# Redesigning a minibinder for a bacterial SRPBCC protein

The target is a bacterial SRPBCC domain-containing protein.

Target sequence: MSAEANALRLARTVAATPEQVFEAWTSSGMMERWKHPDPSAGVEVDVDLRVGGRYSIRLEVDDGHVTAHGAYREIDPPCRLVYTWCWREPHPMRAETLVTVEFVPAEEGTEIRLSHEGLPTPEDKEGHEEGWKTCLERLVDLVSER

Starting minibinder: MTKEEVVEKLRKLVKKIEGFSEKEKEEILEKFKRKIAKSEDPTKQYYYILPDIARYKAKGRERLRARQ

Co-folded model of the target and the binder:
């Protein structure tokens, strides 16, 4: 199976500036507010925002916690961020994947352009696509309330 | 986990969701059972279903607040 065939791409326009969206994507306090579909659930984020720096996102789930983590490869504020994405056990996906996100000025705010590459199976692509869509709804609400 | 084990775990999680009728919760569980039935890796699909459960929990709390 080809990891290239399982790359996902999403776009979403939000009523906020590129700087505001970049901050939401890189601030641990902001990420703790949008990286879970349930606003009452616990999220713990640690970020070392530098190339080669690492991040972790620990998400409360009904069966304990799951943790995503990785390293930043490119940081170009406010336009672009590239970072790896892995899951710790007990999440069973065993691949290092790559997230690229761009924050493009648009007439009504910012267009978020996201790609997530290296996903090993179509089921991983579908699951991550649903996860991203769910969290992006939260992000839109968070940044648009300003 | 086997498909049967995942379905049983999901049944327990759906049972705990507030703000939905028992009929509504059975419909939610049937949706998840269909996803598991189609999956080539039921353990992985379980982890991909957990965000949906979180959405239902949040929606159920919203419904309870709206009744006040």
């Amino acid at each position: 199976m080809s990891a290239e065939a399982n790359a996902l791409r999403l776009a979403r326009t939000v009523a906020a500036t590129p700087e505001q969206v970049f901050e939401a994507w890189t601030s641990s306090g902001m990420m703790e507010r949008w990286k879970h579909p349930d606003p009452s659930a616990g999220v713990e984020v640690d970020v070392d925002l530098r190339v080669g720096g690492r991040y972790s996102i620990r998400l409360e789930v009904d069966d304990g916690h799951v943790t995503a983590h990785g390293a930043y490869r490119e940081i170009d504020p406010p336009c672009r961020l590239v970072y790896t994405w892995c899951w710790r056990e007990p999440h069973p996906m065993r691949a290092e994947t790559l997230v690229t996100v761009e924050f493009v000025p648009a007439e009504e705010g910012t267009e978020i352009r996201l790609s997530h590459e290296g996903l090993p199976t179509p089921e991983d692509k579908e699951g991550h696509e649903e996860g991203w869509k769910t969290c992006l709804e939260r992000l839109v609400d968070l940044v648009s309330e300003r | 986990m086997t498909k049967e084990e995942v379905v049983e775990k999901l049944r327990k999680l759906v049972k705990k969701i507030e703000g939905f009728s028992e009929k509504e919760k059975e419909e939610i569980l049937e949706k998840f059972k269909r996803k598991i039935a189609k999956s080539e890796d039921p353990t992985k699909q379980y982890y991909y279903i957990l965000p949906d459960i979180a959405r239902y929990k949040a929606k159920g709390r919203e419904r309870l607040r709206a009744r006040q």

Nothing here is measured in a laboratory: both structures and binding effects are computational predictions.

## 1. What do K9Q in the binder's first helix and A54N in its third do?

Result: Predicted binding is weaker, so the starting sequence remains the working design. Binder Lys9 forms a salt bridge with target Asp63, which neutral Gln9 only grazes. Binder Asn54 presses against target His36, where alanine made light contact. Either replacement could be responsible.

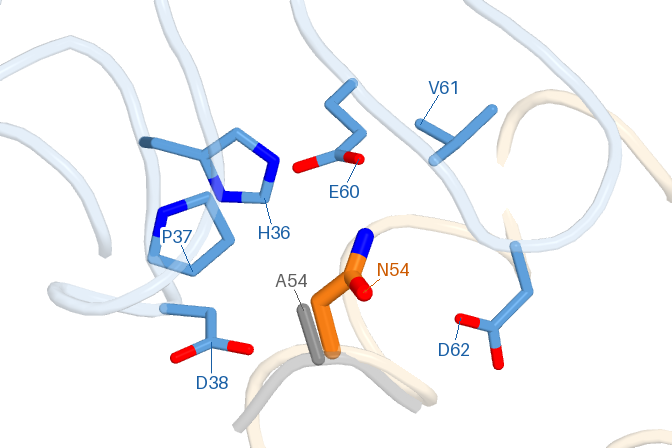
A54N near target His36, Pro37 and Asp38, with the old side chain gray, the new one orange and target residues blue. The close-ups each come from a single predicted structure, whose polar contacts are dashed; the discussion ignores those that don't recur across predictions.

## 2. How does K44Q in the third helix fare?

Result: Predicted affinity is lower. Binder Lys44 lies against target Pro92 and forms a salt bridge with Asp124. Glutamine instead hydrogen-bonds to target Thr121 and Asp124, while binder Ser39 loses its hydrogen bond to target Glu123. Neutral hydrogen bonds seem a poor substitute for positive charge beside this acidic helix, and Lys44 stays.

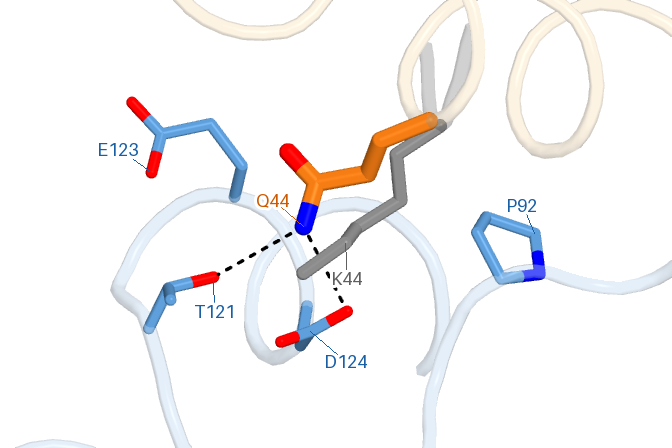
K44Q beside target Pro92, Thr121, Glu123 and Asp124.

## 3. What happens with K9N alone?

Result: Predicted binding is essentially unchanged, and the replacement is not kept. Binder Asn9 loses the salt bridge to target Asp63 and finds no lasting partner. That bridge appears dispensable, which casts suspicion on A54N in design 1.

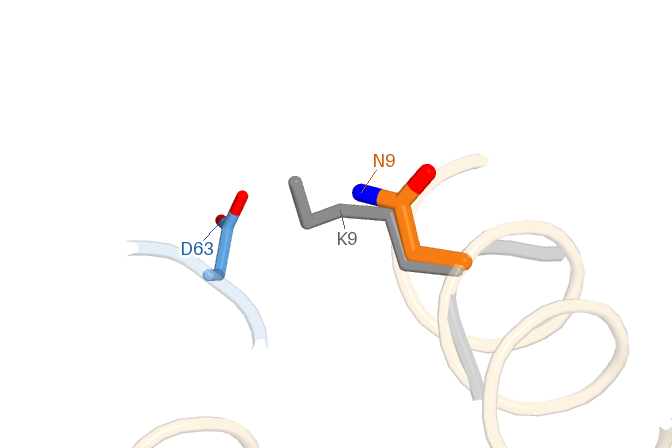
K9N with target Asp63.

## 4. What follows from pairing K44H with A58G?

Result: The design is a far poorer predicted binder and is dropped. It cannot be placed reliably on the target, so its contacts are unknown. Mostly neutral histidine would probably forfeit the salt bridge to target Asp124. Glycine removes the binder methyl group resting on target Asp38 and may loosen the third helix.

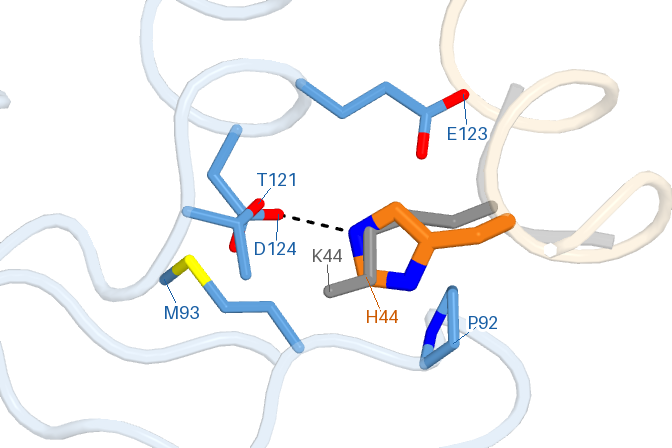
K44H with target Pro92, Met93 and Asp124.

## 5. Does the third-helix charge reversal R55D matter?

Result: Predicted affinity is about the same, so the working design stands. Binder Arg55 leans on target Thr134, whereas Asp55 forms a salt bridge with target Arg138. Binder Asp52 also comes close to target Glu130, and repulsion between those acids may offset the new attraction.

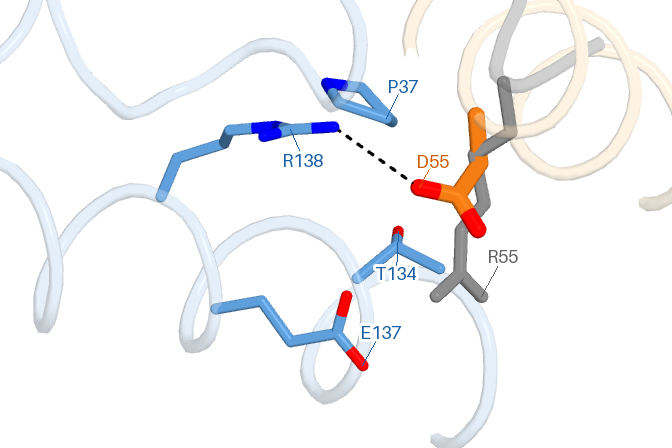
R55D near target Thr134, Glu137 and Arg138.

## 6. What do Y47F and Y48I do in the third helix?

Result: The predicted effect is strongly negative, and both tyrosines stay. Binder Tyr47 nestles among target Val66, Pro90, His91 and Pro92. Binder Tyr48 meets target His91, Gly127 and His128 and hydrogen-bonds to Asp124. The replacements remove both hydroxyls and one ring, but no dependable bound arrangement emerges to show which loss matters.

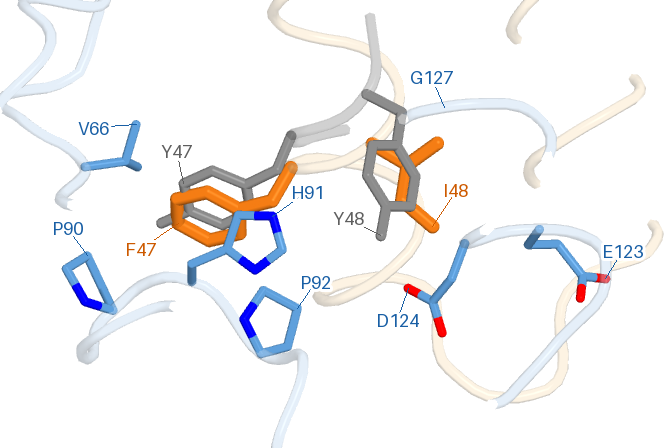
Y47F and Y48I with target Val66, His91, Pro92 and Asp124.

## 7. How does Y47R perform alone?

Result: Predicted binding is much weaker, and the design is set aside. Its position on the target is uncertain. A flat aromatic ring plausibly suits the target's valine and proline surface far better than flexible, charged arginine does.

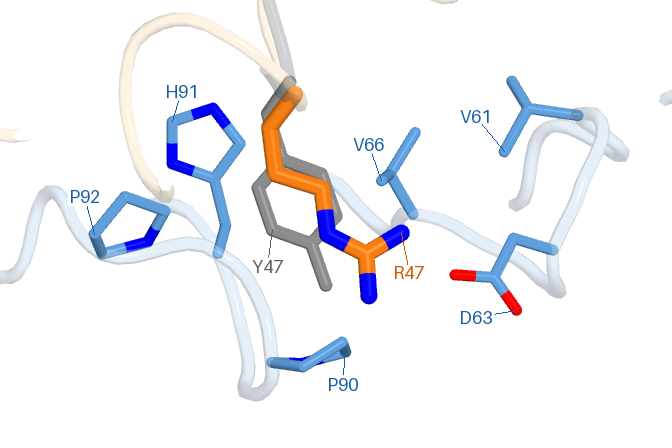
Y47R with target Val66, Pro90, His91 and Pro92.

## 8. What about T43V together with Y47Q?

Result: Predicted affinity is far lower, and neither replacement is kept. Again there is no trustworthy model of the complex. Binder Thr43, also in the third helix, originally just brushes target Pro92, so losing the ring at binder position 47 is the likelier cause, though this pair cannot establish that.

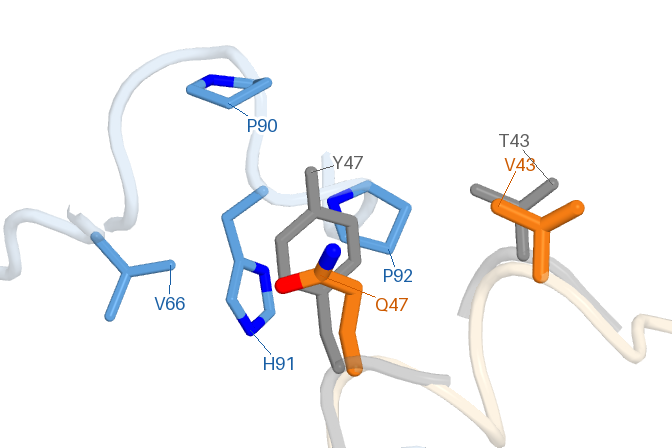
T43V and Y47Q with target Val66, Pro90, His91 and Pro92.

## 9. What if Y47F is paired with Y48N?

Result: The predicted effect is roughly neutral, leaving the working design as it is. Binder Phe47 retains contact with target Val66, His91 and Pro92. Binder Asn48 hydrogen-bonds to target Asp124 and the Glu123 backbone, while contacts elsewhere are both gained and lost.

This design differs from design 6 only at binder position 48. Tyrosine and asparagine can both donate a side-chain hydrogen bond and isoleucine cannot, suggesting that this ability matters more there than bulk.

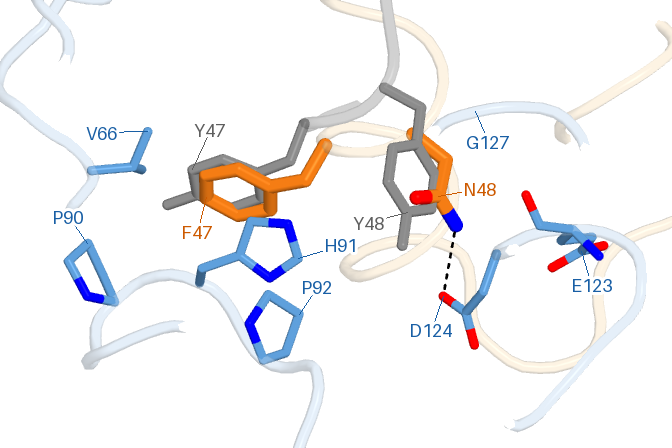
Y47F and Y48N beside target Val66, His91, Glu123 and Asp124.

## 10. What comes of Q45R and R55Q in the third helix?

Result: This is a better predicted binder, and it becomes the working design. Binder Gln45 simply rests against target Glu123; Arg45 keeps that contact and adds salt bridges to Glu123 and Glu126. Binder Gln55 touches target Thr134 as arginine did. The new charge pairs are the likeliest explanation, although neither replacement is tested alone.

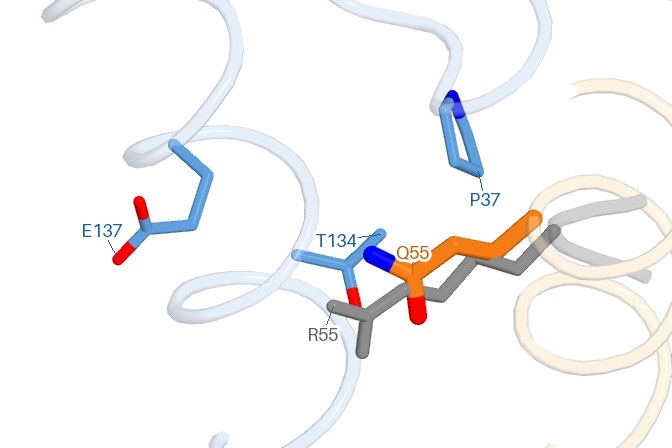
R55Q near target Pro37, Thr134 and Glu137.

## 11. How does the first-helix replacement L13F combine with A54N?

Result: Predicted binding is weaker than for the new working design, so the pair is dropped. Binder Phe13 meets target Asp62 just as leucine did. Binder Asn54 adds target His36 to alanine's contact with Pro37, while binder Lys57 loses its salt bridge to target Asp62. These contacts do not single out either replacement.

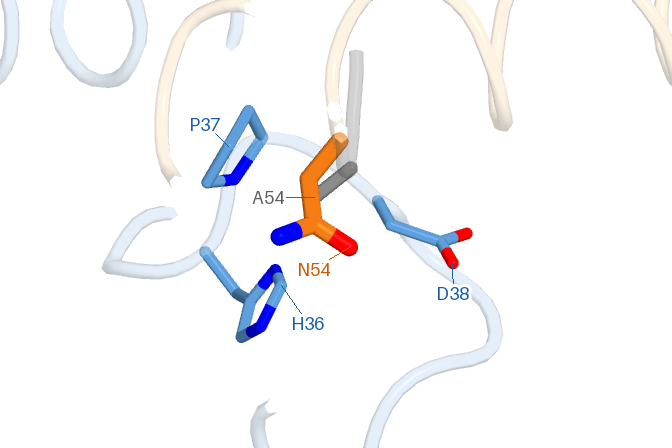
A54N beside target His36, Pro37 and Asp38.

## 12. What does A54N do by itself?

Result: Predicted affinity is much lower, and Ala54 stays. Binder Asn54 touches target Asp38 as well as Pro37, so lost contact does not explain the outcome. The larger, polar side chain may crowd this target loop or become buried without a hydrogen-bond partner.

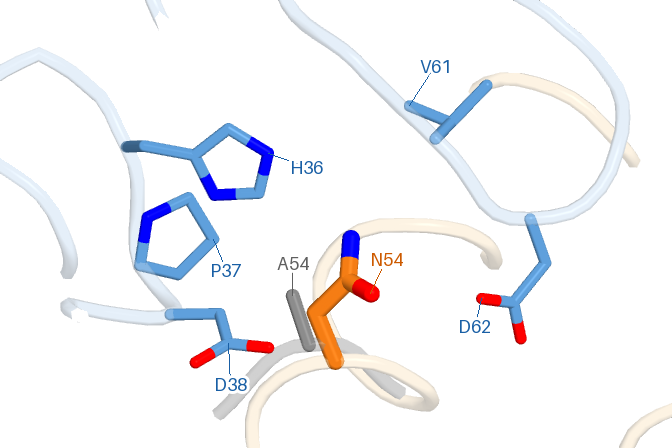
A54N with target His36, Pro37, Asp38, Val61 and Asp62.

## 13. And L13F by itself?

Result: Predicted binding hardly moves, and Leu13 is retained. Binder Phe13 reaches target Asp63 in addition to Asp62, but acidic loop residues probably offer a hydrophobic ring little. This points to A54N as the liability in design 11.

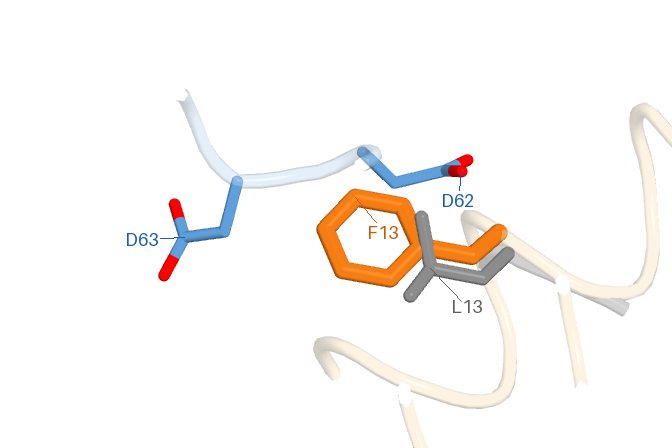
L13F beside target Asp62 and Asp63.

## 14. What happens when A54N accompanies Q55R?

Result: The predicted effect is negative, and neither replacement carries forward. Binder Asn54 spreads across target His36, Pro37 and Asp38, while binder Ala58 loses contact with Asp38. The restored binder Arg55 only skims target Pro37 and Thr134. Crowding by asparagine is again plausible.

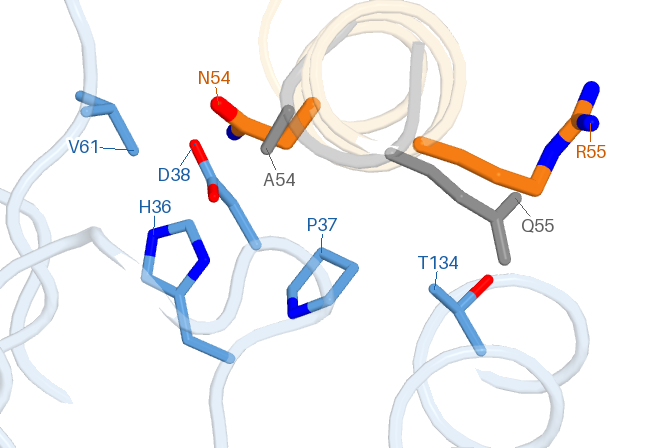
A54N and Q55R near target His36, Pro37, Asp38 and Thr134.

## 15. How does P51F in the third helix fare?

Result: Predicted binding is stronger, and P51F joins the working design. Binder Pro51 scarcely reaches target Pro37, whereas Phe51 settles against Pro37, Leu59, Val61 and Val66. The ring probably covers a hydrophobic patch that proline left unused. Removing a proline may also steady the helix.

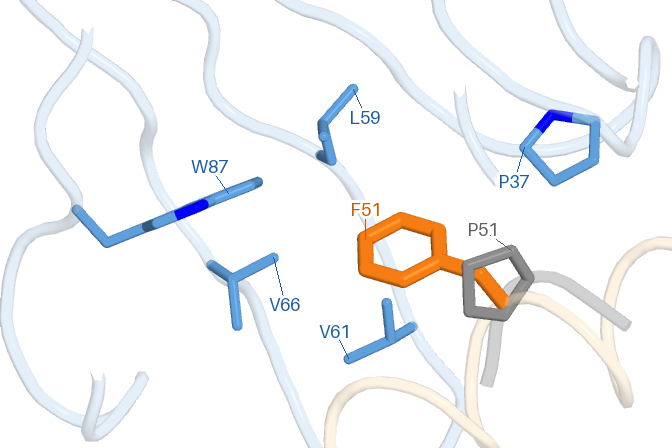
P51F among target Pro37, Leu59, Val61, Val66 and Trp87.

## 16. What do I36V in the second helix and A54N do together?

Result: They make a poorer predicted binder, leaving the working design unchanged. Neither isoleucine nor valine at binder position 36 has a persistent target contact. Binder Asn54 presses on target His36 and Asp38, which alanine only brushes. Given design 12, asparagine is the probable cause.

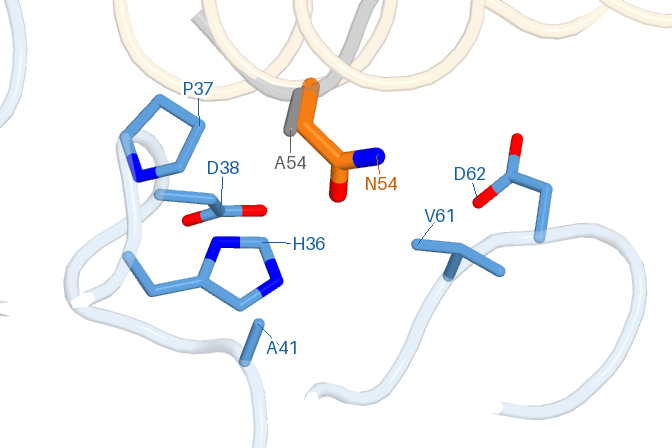
A54N near target His36, Pro37, Asp38 and Ala41.

## What this target wants from a binder

The best is design 15, which carries Q45R, P51F and R55Q and is a far better predicted binder than the start.

Final sequence: MTKEEVVEKLRKLVKKIEGFSEKEKEEILEKFKRKIAKSEDPTKRYYYILFDIAQYKAKGRERLRARQ

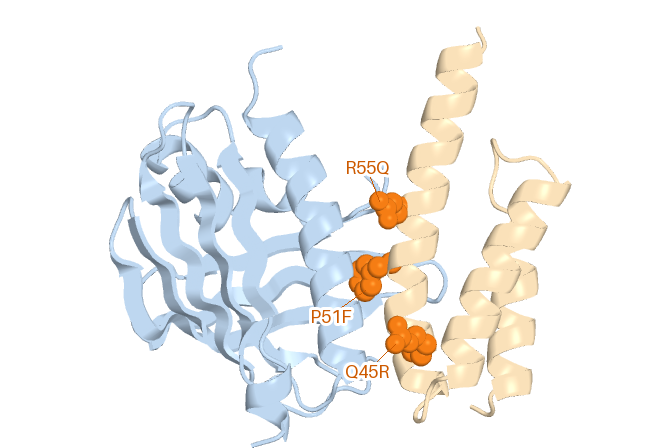
The whole final complex, with the target pale blue, the binder pale orange and side chains that differ from the start as orange spheres.

The binder's third helix carries most of the modelled interface. The predictions favor positive side chains at binder positions 44 and 45, facing target Glu123, Asp124 and Glu126. They also favor aromatic rings at binder position 47, against target Val66, Pro90 and Pro92, and at 51, against target Pro37, Leu59, Val61 and Val66.

Binder position 48 appears to need a hydrogen-bond donor for target Asp124, while small alanine suits position 54. Binder positions 9, 13 and 55 are more forgiving.

The predictions argue against neutralizing binder Lys44, removing the ring at 47, putting isoleucine at 48 or placing asparagine at 54, even though that asparagine makes more contact with the target.